# A minibinder on the edge of a sulfotransferase domain

The binder covered an exposed strand of a sulfotransferase domain-containing protein from Gammaproteobacteria incertae sedis, together with the loops and helices beside it. A minibinder of 63 residues, it laid its third strand along the target's and brought its helix against the same stretch.

Target sequence: MKSGTTSLYQYLIQHPQIKRAQRKEVHYFNSGRINAGDTYKLGEKWYRSHFPLRMEMRGKICGEATPMYLLYPHVPARIHQTKPDTKLILLLRNSTERAISHYFHEINRDCEVLPIMEALEAEDSRLEKSLNTNNFQSNEYRCHAYKLRGHYRKQIERYLQFFDREQLLILNSERLFTQPEETLREVYQFLDVDDGYKIPDLKPRNVGTRRTVVNAEVYDYLNRYFAPHNEALFELLGERYDW

Starting binder sequence: MYSIEAELEKVEENGLYRIYTILVTSDDGTEEYFRLFISRPERIFTEEEVIQIFLELYRKNFL

Predicted complex (target, then binder):
């Protein structure tokens, strides 16, 4: 499950006004897996313990990056309850490529056993119970939402119910890799930090060599599936990605 | 013995990948299209190399 958030996080913590959290992915708002417990039930003090002390934060900011937050419908409300004035960065990846990469990730974890086209066609049926019962902690919802996770406009609209548009910076993941300095300048401006700072290390993270082959039918299916969802997203954004 | 012919039809770049469209023609004349994704940080391969990479994955995943 790759969205470029590892690279973006590693770029950001190199800025002198941005402090590193204890770990990149805290998994608090999505009721993450920590031992036998729901992380959200551990409370706000547990969450805040992952960040530097107030005195260390003089003139600086800190954040965490949990890509899974975007999927879960209840996360925006929880974030708003905890820090209503927060800034949110949403890093979006080409929906077809994300779905294919997601499928092979689940194959490699032994969580998926169906051939790719069967898994894609079965998704609605697999997710039905979880959606009807609002059980977003099910294995099916967490592991097999290959197409649903690409419904970006609906996910963004959930955040807009709680946050002003100016609190959201929505980025094309591919642009981060093709134009990293320009993209970072936008992020710095959004975060209200020195936008002229040039970080020493722009090496991409988690972009190791990958070679994947699918039948063209799979690729065409996903492109047709996502076309109306992507158009709706681009209408919301007022710009188009090359997807 | 079986045999296929694989031929590179198109190369595209999209985000993190270079995407190769491969036409496979079987002994009986059946044609199938495949999309081979190679991460862009990998060097640019020659057409011959791309076909060999494809054939290795094809044999592994589809035969």
């Amino acid at each position: 499950m790759k969205s470029g958030t590892t690279s973006l996080y590693q770029y950001l913590i190199q800025h002198p006004q941005i402090k590193r959290a204890q770990r990149k992915e805290v998994h608090y708002f999505n009721s993450g897996r920590i031992n036998a417990g729901d992380t959200y039930k551990l409370g706000e003090k547990w969450y805040r313990s992952h960040f530097p002390l107030r005195m260390e934060m003089r003139g600086k900011i800190c954040g965490e990056a949990t890509p899974m937050y975007l999927l879960y419908p209840h996360v925006p409300a929880r974030i708003h309850q905890t820090k209503p004035d927060t800034k949110l960065i949403l890093l979006l990846r080409n929906s077809t490529e994300r779905a294919i990469s997601h499928y092979f990730h689940e194959i490699n974890r032994d969580c998926e056993v169906l051939p790719i086209m069967e898994a894609l066609e079965a998704e609605d049926s697999r997710l039905e119970k979880s959606l009807n019962t609002n059980n977003f902690q099910s294995n099916e919802y967490r592991c097999h939402a290959y197409k649903l996770r690409g419904h970006y406009r609906k996910q963004i609209e959930r955040y807009l119910q709680f946050f002003d548009r100016e609190q959201l910076l929505i980025l094309n993941s591919e642009r981060l890799f093709t134009q990293p300095e320009e993209t970072l300048r936008e992020v710095y401006q959004f975060l209200d930090v020195d936008d002229g700072y040039k970080i020493p290390d722009l090496k991409p993270r988690n972009v190791g060599t990958r070679r994947t082959v699918v039948n063209a039918e799979v690729y065409d299916y996903l492109n047709r599936y996502f076309a109306p969802h992507n158009e709706a997203l681009f209408e919301l954004l007022g710009e188009r990605y090359d997807w | 013995m079986y045999s296929i012919e694989a031929e590179l039809e198109k190369v595209e770049e999209n985000g993190l990948y270079r995407i190769y469209t491969i036409l496979v023609t079987s002994d009986d004349g059946t044609e199938e299209y495949f999309r081979l994704f190679i991460s862009r940080p990998e060097r640019i391969f020659t057409e011959e190399e791309v076909i060999q990479i494809f054939l290795e994955l094809y044999r592994k995943n589809f035969l």

All structures and effects were computed by comparing predicted interfaces, and none was measured. Each design was made from, and compared with, the best one so far, called the reference. Every replacement was in the binder, and residues numbered above 63 belong to the target.

## The paired strands and their flanks

The first replacement, E42K, changed a loop glutamate that lay against target T209 and formed a salt bridge with R211. The variant's predicted affinity fell below that of the starting design. No reliable bound structure emerged, plausibly because an attraction to the arginine had become a repulsion between positive charges.

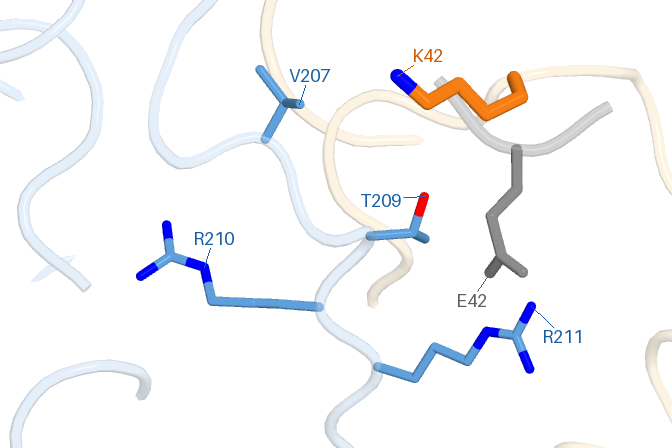
E42K near target T209 and R211, with the old side chain gray, the new one orange and target residues blue. Only one of the repeated predictions is pictured each time, with dashes for its possible hydrogen bonds; the description keeps to bonds found in a majority of the models.

F34, on the binder's third strand, rested on target V213 and N215. Swapping in F34Q gave a much weaker binder in the prediction. The model could not place it with confidence. Polar glutamine was probably a poor substitute for a broad ring covering the hydrophobic valine.

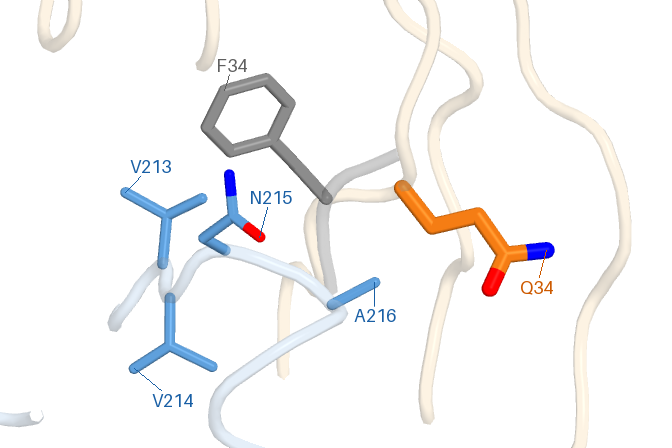
F34Q laid onto the earlier design's pose, beside target V213 and N215.

I4V/N14K/R35V combined three strand replacements. I4 had no consistent target contact, N14 hydrogen-bonded to target E97, and R35 paired its backbone with V214 while touching A216 and Y219. The variant's modelled grip was tighter than before, and it became the reference.

V4 stayed out of the interface, K14 lay against target W243, and V35 kept the arginine's contacts. Binder E12 gained a hydrogen bond to Y219, and L36 and I38 met V213 and R211, although P41 lost V207 and E42 lost both T209 and its salt bridge. Valine's preference for strands may have steadied the pairing, but no single replacement could be credited.

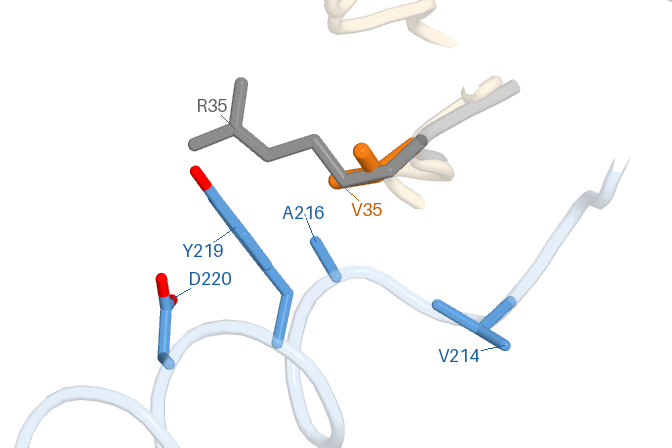
R35V among target V214, A216, Y219 and D220.

F54R changed a helix residue that packed against target V213. Versus the reference, this variant was predicted to be by far the weaker binder. Its position on the target became uncertain, suggesting that a charged group was badly suited to the nonpolar cluster around the valine.

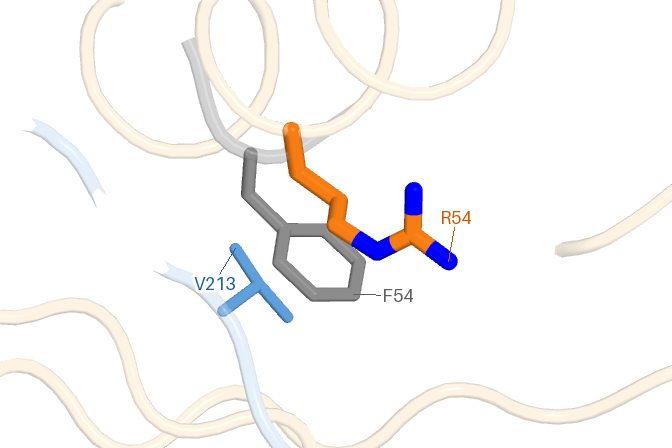
F54R laid onto the earlier design's pose, next to target V213.

Binder R40 reached from a loop to target F177 and V207. With R40V applied, the computed association weakened sharply. No dependable complex was obtained. Although both partners were hydrophobic, valine presumably lacked the reach, and perhaps the charge, that arginine supplied.

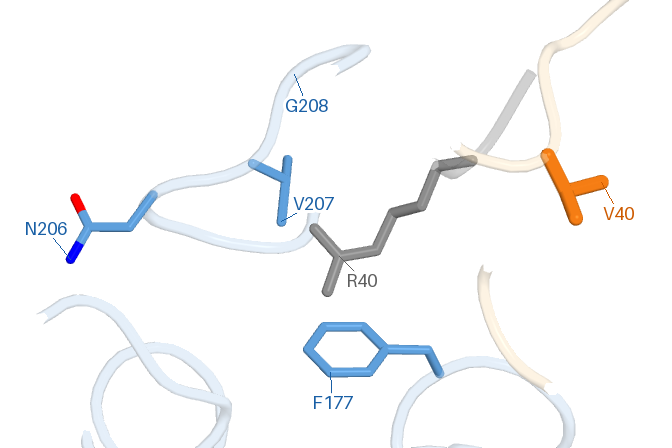
R40V laid onto the earlier design's pose, near target F177 and V207.

V35L/S39L altered two points along the third strand. V35 paired with target V214 and touched A216 and Y219, while S39 hydrogen-bonded to the backbone of R210. Predicted affinity came out far behind the reference, and the binding mode was unresolved. Leucine favors strands less than valine and is bulkier than serine, so either change might have disturbed the pairing.

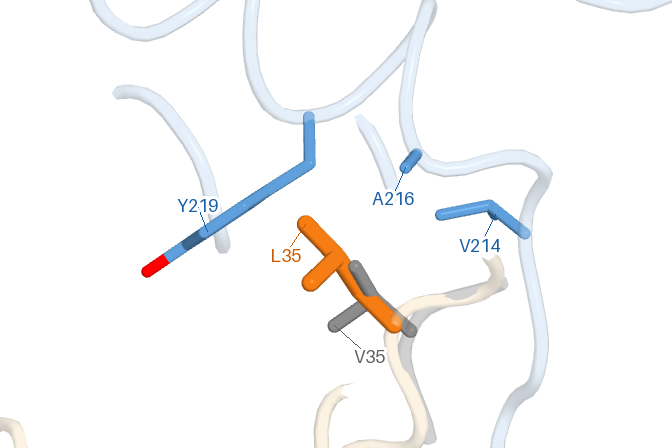
V35L laid onto the earlier design's pose, with target V214, A216 and Y219.

## The first hairpin and the helix

K14M/V35Y replaced the lysine on target W243 and the valine beside V214, A216 and Y219. The binder ended up weaker in the model. Y35 preserved the valine's contacts, but M14 left W243 and only grazed E97 and Y219. Binder F37 traded I100 for V214, while E12 and I19 both lost Y219. The larger ring may have displaced its neighbors, though the loss of lysine could also have mattered.

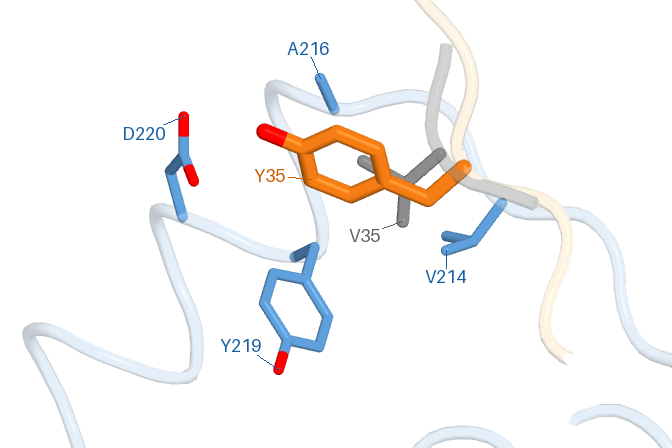
V35Y beside target V214, A216, Y219 and D220.

E12D/K14Q/L16N reworked the binder's first hairpin, where E12 hydrogen-bonded to target Y219, K14 touched W243, and L16 rested on E174 and F177. Its predicted grip was looser than the reference's. Q14 contacted D242 and W243, with a hydrogen bond to the latter's backbone, but D12 held no steady contact and N16 scarcely reached the leucine's partners. Aspartate, one carbon shorter than glutamate, probably fell short of the tyrosine, and the losses apparently outweighed the gain.

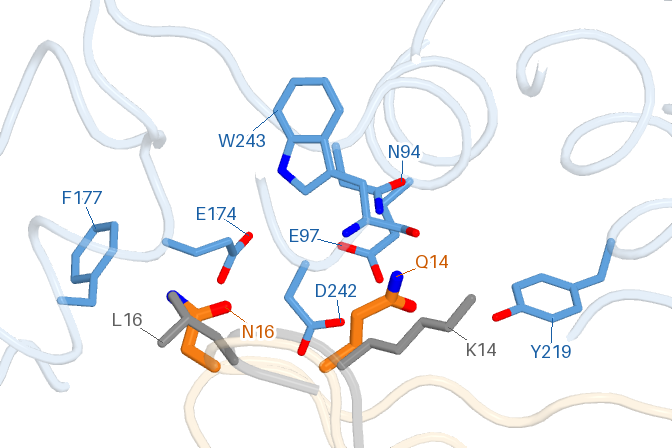
K14Q and L16N, with target E174, F177, D242 and W243 among the surrounding residues.

In G15A/L57M, the loop glycine had brushed target E174 and D242, and the helix leucine had packed on R211 and V213. This variant was predicted to bind about as well as the reference, which was retained. A15 settled against E174, M57 added T212, and binder K14 exchanged its W243 contact for a salt bridge with D242. The extra contacts brought no evident benefit.

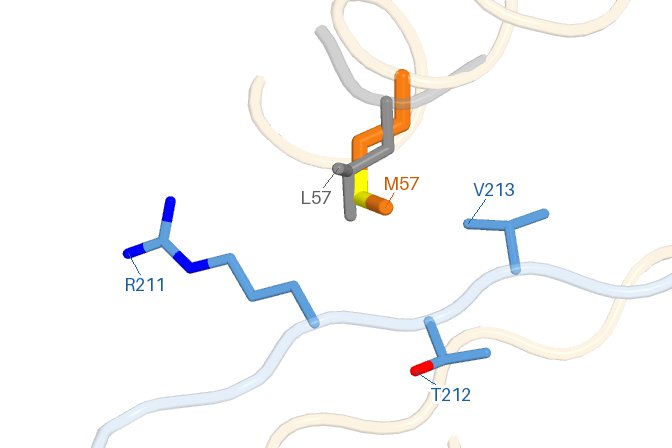
L57M against target R211, T212 and V213.

F62M changed another helix residue touching target V213. Once it was applied, the modelled hold on the target weakened. M62 made no lasting contact, and binder E12 lost its hydrogen bond to Y219. Hydrophobicity alone seemed insufficient here, since flexible methionine did not cover the valine as the rigid ring had.

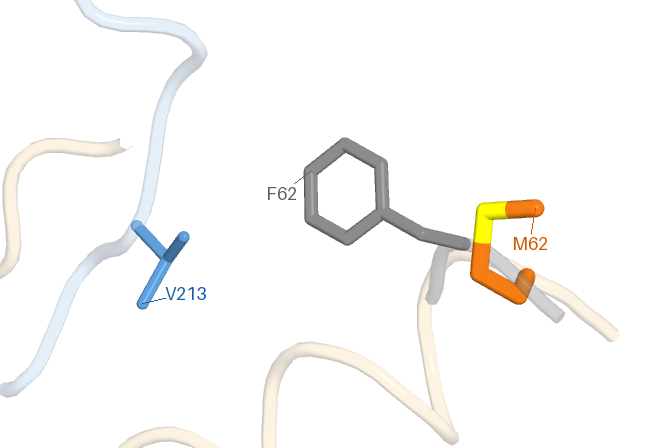
F62M near target V213.

## The sheet and its outer rim

E12K/F37Y replaced the glutamate bonded to target Y219 and a phenylalanine that packed on I100 and Y219 while pairing with the T212 backbone. Computed affinity dropped far below the reference. K12 found no stable partner, and Y37 kept I100 and T212 but touched E97 in place of Y219. Binder L16 lost E174, although E42 regained its salt bridge with R211. The added hydroxyl may have fitted poorly in a largely nonpolar site, but the charge reversal was also a possible cause.

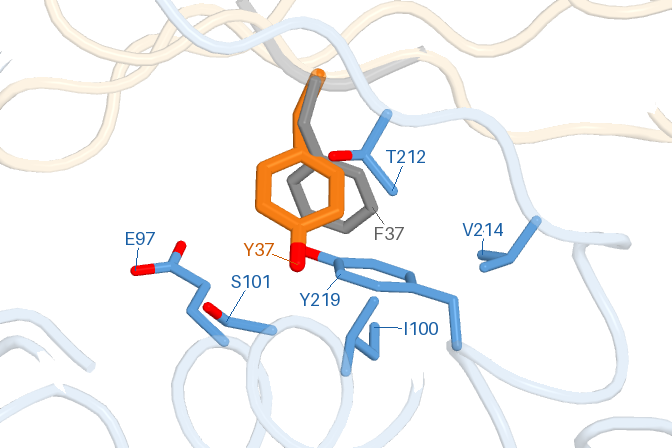
F37Y among target E97, I100, T212 and Y219.

E13, on the first strand, made only glancing contact with target D242. Swapping in E13H left predicted binding about the same, and the reference stood. Histidine was equally peripheral, which probably explained why removing a negative charge mattered so little.

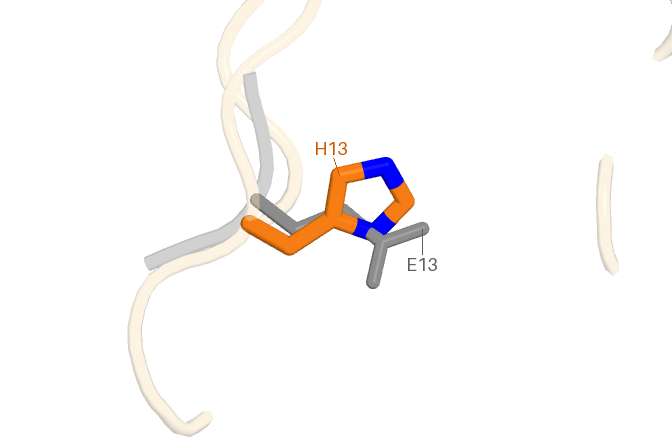
E13H, with no target residue close enough to be drawn.

I19Y/F37Y introduced tyrosines on adjacent strands. Both original residues touched target Y219, and F37 also met I100 and T212. The modelled grip was much looser than before, with no trustworthy placement of the binder. Two enlarged side chains may have crowded Y219. Both designs containing F37Y had fared very poorly, casting suspicion on it, but neither tested it alone.

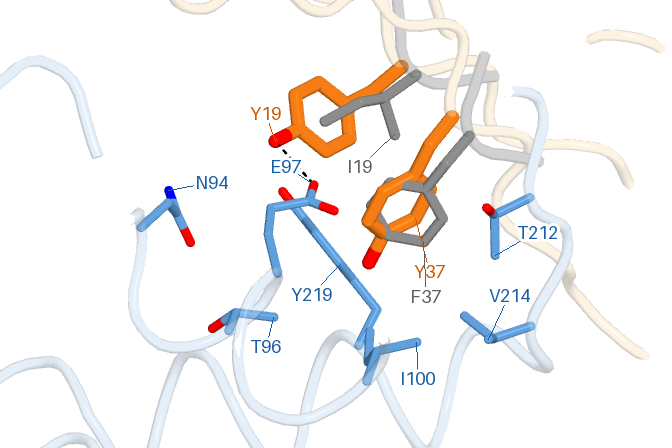
F37Y and I19Y near target E97, I100, T212 and Y219.

## The target's loops and their partners

K14R/I53Q changed the lysine against target W243 and a helix isoleucine against R211. Relative to the reference, it was expected to bind far more weakly. The prediction did not settle on a convincing complex. Because arginine preserved the charge, the loss of isoleucine's nonpolar packing seemed the likelier cause, though the two were not separated.

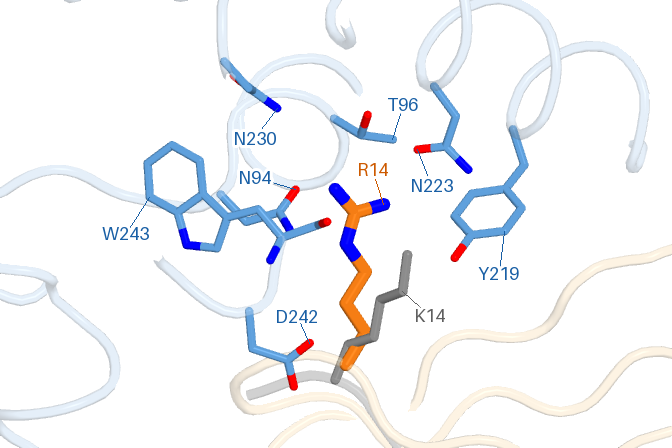
K14R laid onto the earlier design's pose, near target Y219, D242 and W243.

R40N/I53W replaced the arginine lying on target F177 and V207 and that same isoleucine beside R211. With both applied, predicted binding weakened greatly. N40 hydrogen-bonded to the V207 backbone and, through its own backbone, to T209, but no longer touched F177. W53 still met R211, whereas binder I38 lost it. As with valine, shortening position 40 may have been costly, and tryptophan's bulk could have added to the damage.

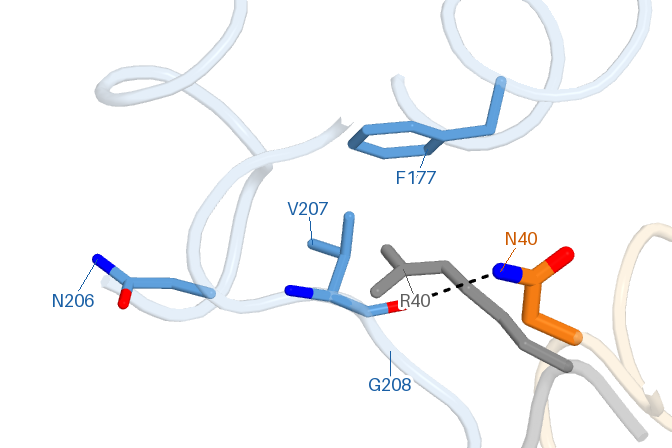
R40N beside target F177, N206, V207 and G208.

S39P changed the serine at the end of the third strand that hydrogen-bonded to the backbone of target R210. Its predicted affinity came out ahead, making it the new reference.

Proline, which has neither a backbone NH nor a hydroxyl, gave up those bonds and packed along target G208, T209, R210 and R211. The backbones of binder G15 and L16 gained hydrogen bonds to E174 and E97, and R40 formed a salt bridge with E174. Packing of L16 on E174 and of I38 on R211 was lost. The compact ring probably fixed the strand's end in a shape that seated the neighboring loops better, something leucine would not have offered.

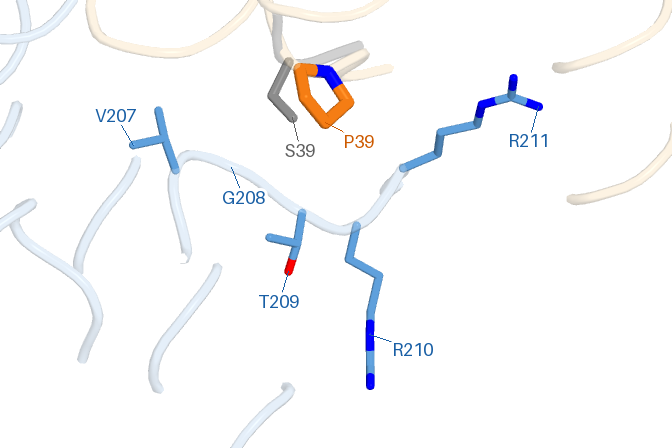
S39P along the target loop from V207 to R211.

L16H/L57F came next. L16 now touched target R93, S173 and V207, with its backbone bonded to E97, and L57 lay on R211 and V213. The swap produced a stronger binder in the model, and both replacements were carried forward.

H16 kept the backbone bond, added hydrogen bonds to target E97 and S173, and packed against these residues, E174 and T209. F57 extended its contacts to T212. Histidine, able to donate and accept hydrogen bonds, plausibly suited this polar hollow. Methionine had reached T212 earlier without evident gain, which pointed toward H16, but phenylalanine's broader face could also have helped.

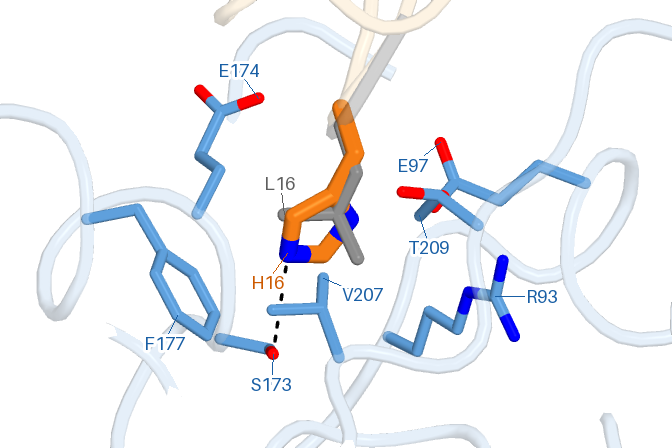
L16H among target R93, E97, S173, E174 and T209.

In Y33K/F34Y/R40K, the original residues had paired with the backbone of target A216, covered V213 and N215, and formed a salt bridge with E174, respectively. The predicted grip was neither tighter nor looser, so the reference was kept. All these contacts persisted. Position 33 apparently worked through its backbone, while the other replacements conserved an aromatic ring and a long, positive side chain.

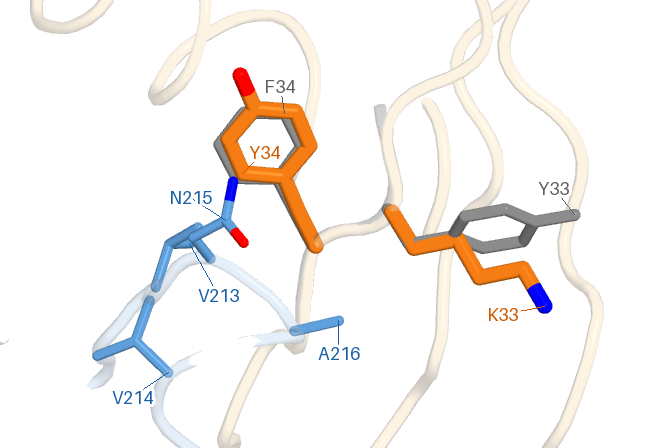
F34Y and Y33K along target V213, V214, N215 and A216.

## What the target asks of a binder

The best design carried I4V/N14K/L16H/R35V/S39P/L57F. It had a confidently modelled interface and was predicted to bind far better than the starting design.

Final binder sequence: MYSVEAELEKVEEKGHYRIYTILVTSDDGTEEYFVLFIPRPERIFTEEEVIQIFLEFYRKNFL

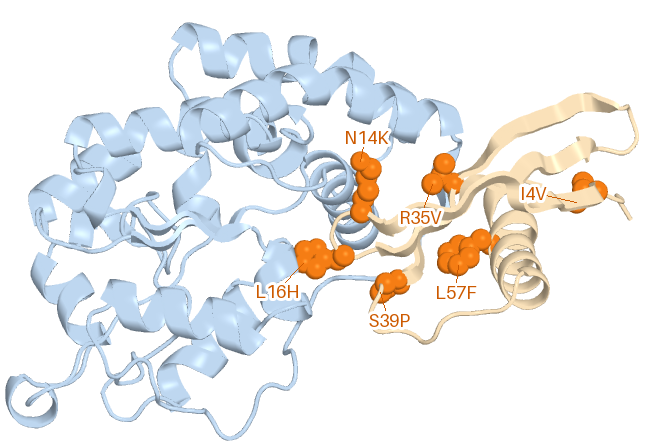
The final complex, with the target pale blue, the binder pale orange and side chains that differ from the start as orange spheres.

The predictions favored backbone pairing of binder positions 33, 35 and 37 with target A216, V214 and T212, ending in proline at 39. Target V213 was best covered by aromatic rings at 34, 54 and 62, with a hydrophobic residue at 57. Around target I100 and Y219, the preferred set was I19, V35 and F37, with E12 supplying a hydrogen bond, although these preferences came from combined replacements.

At the polar margins, the favored designs had histidine at 16 for target E97 and S173, lysine at 14 for D242 and W243, and arginine or lysine at 40 for E174. Target R211 was well served by glutamate at 42 and isoleucine at 53. Positions 13 and 33 tolerated the changes tried. The predictions argued against giving up the rings around V213, shortening position 40 or placing a positive charge at 42, and, less certainly, against enlarging the side chains around Y219.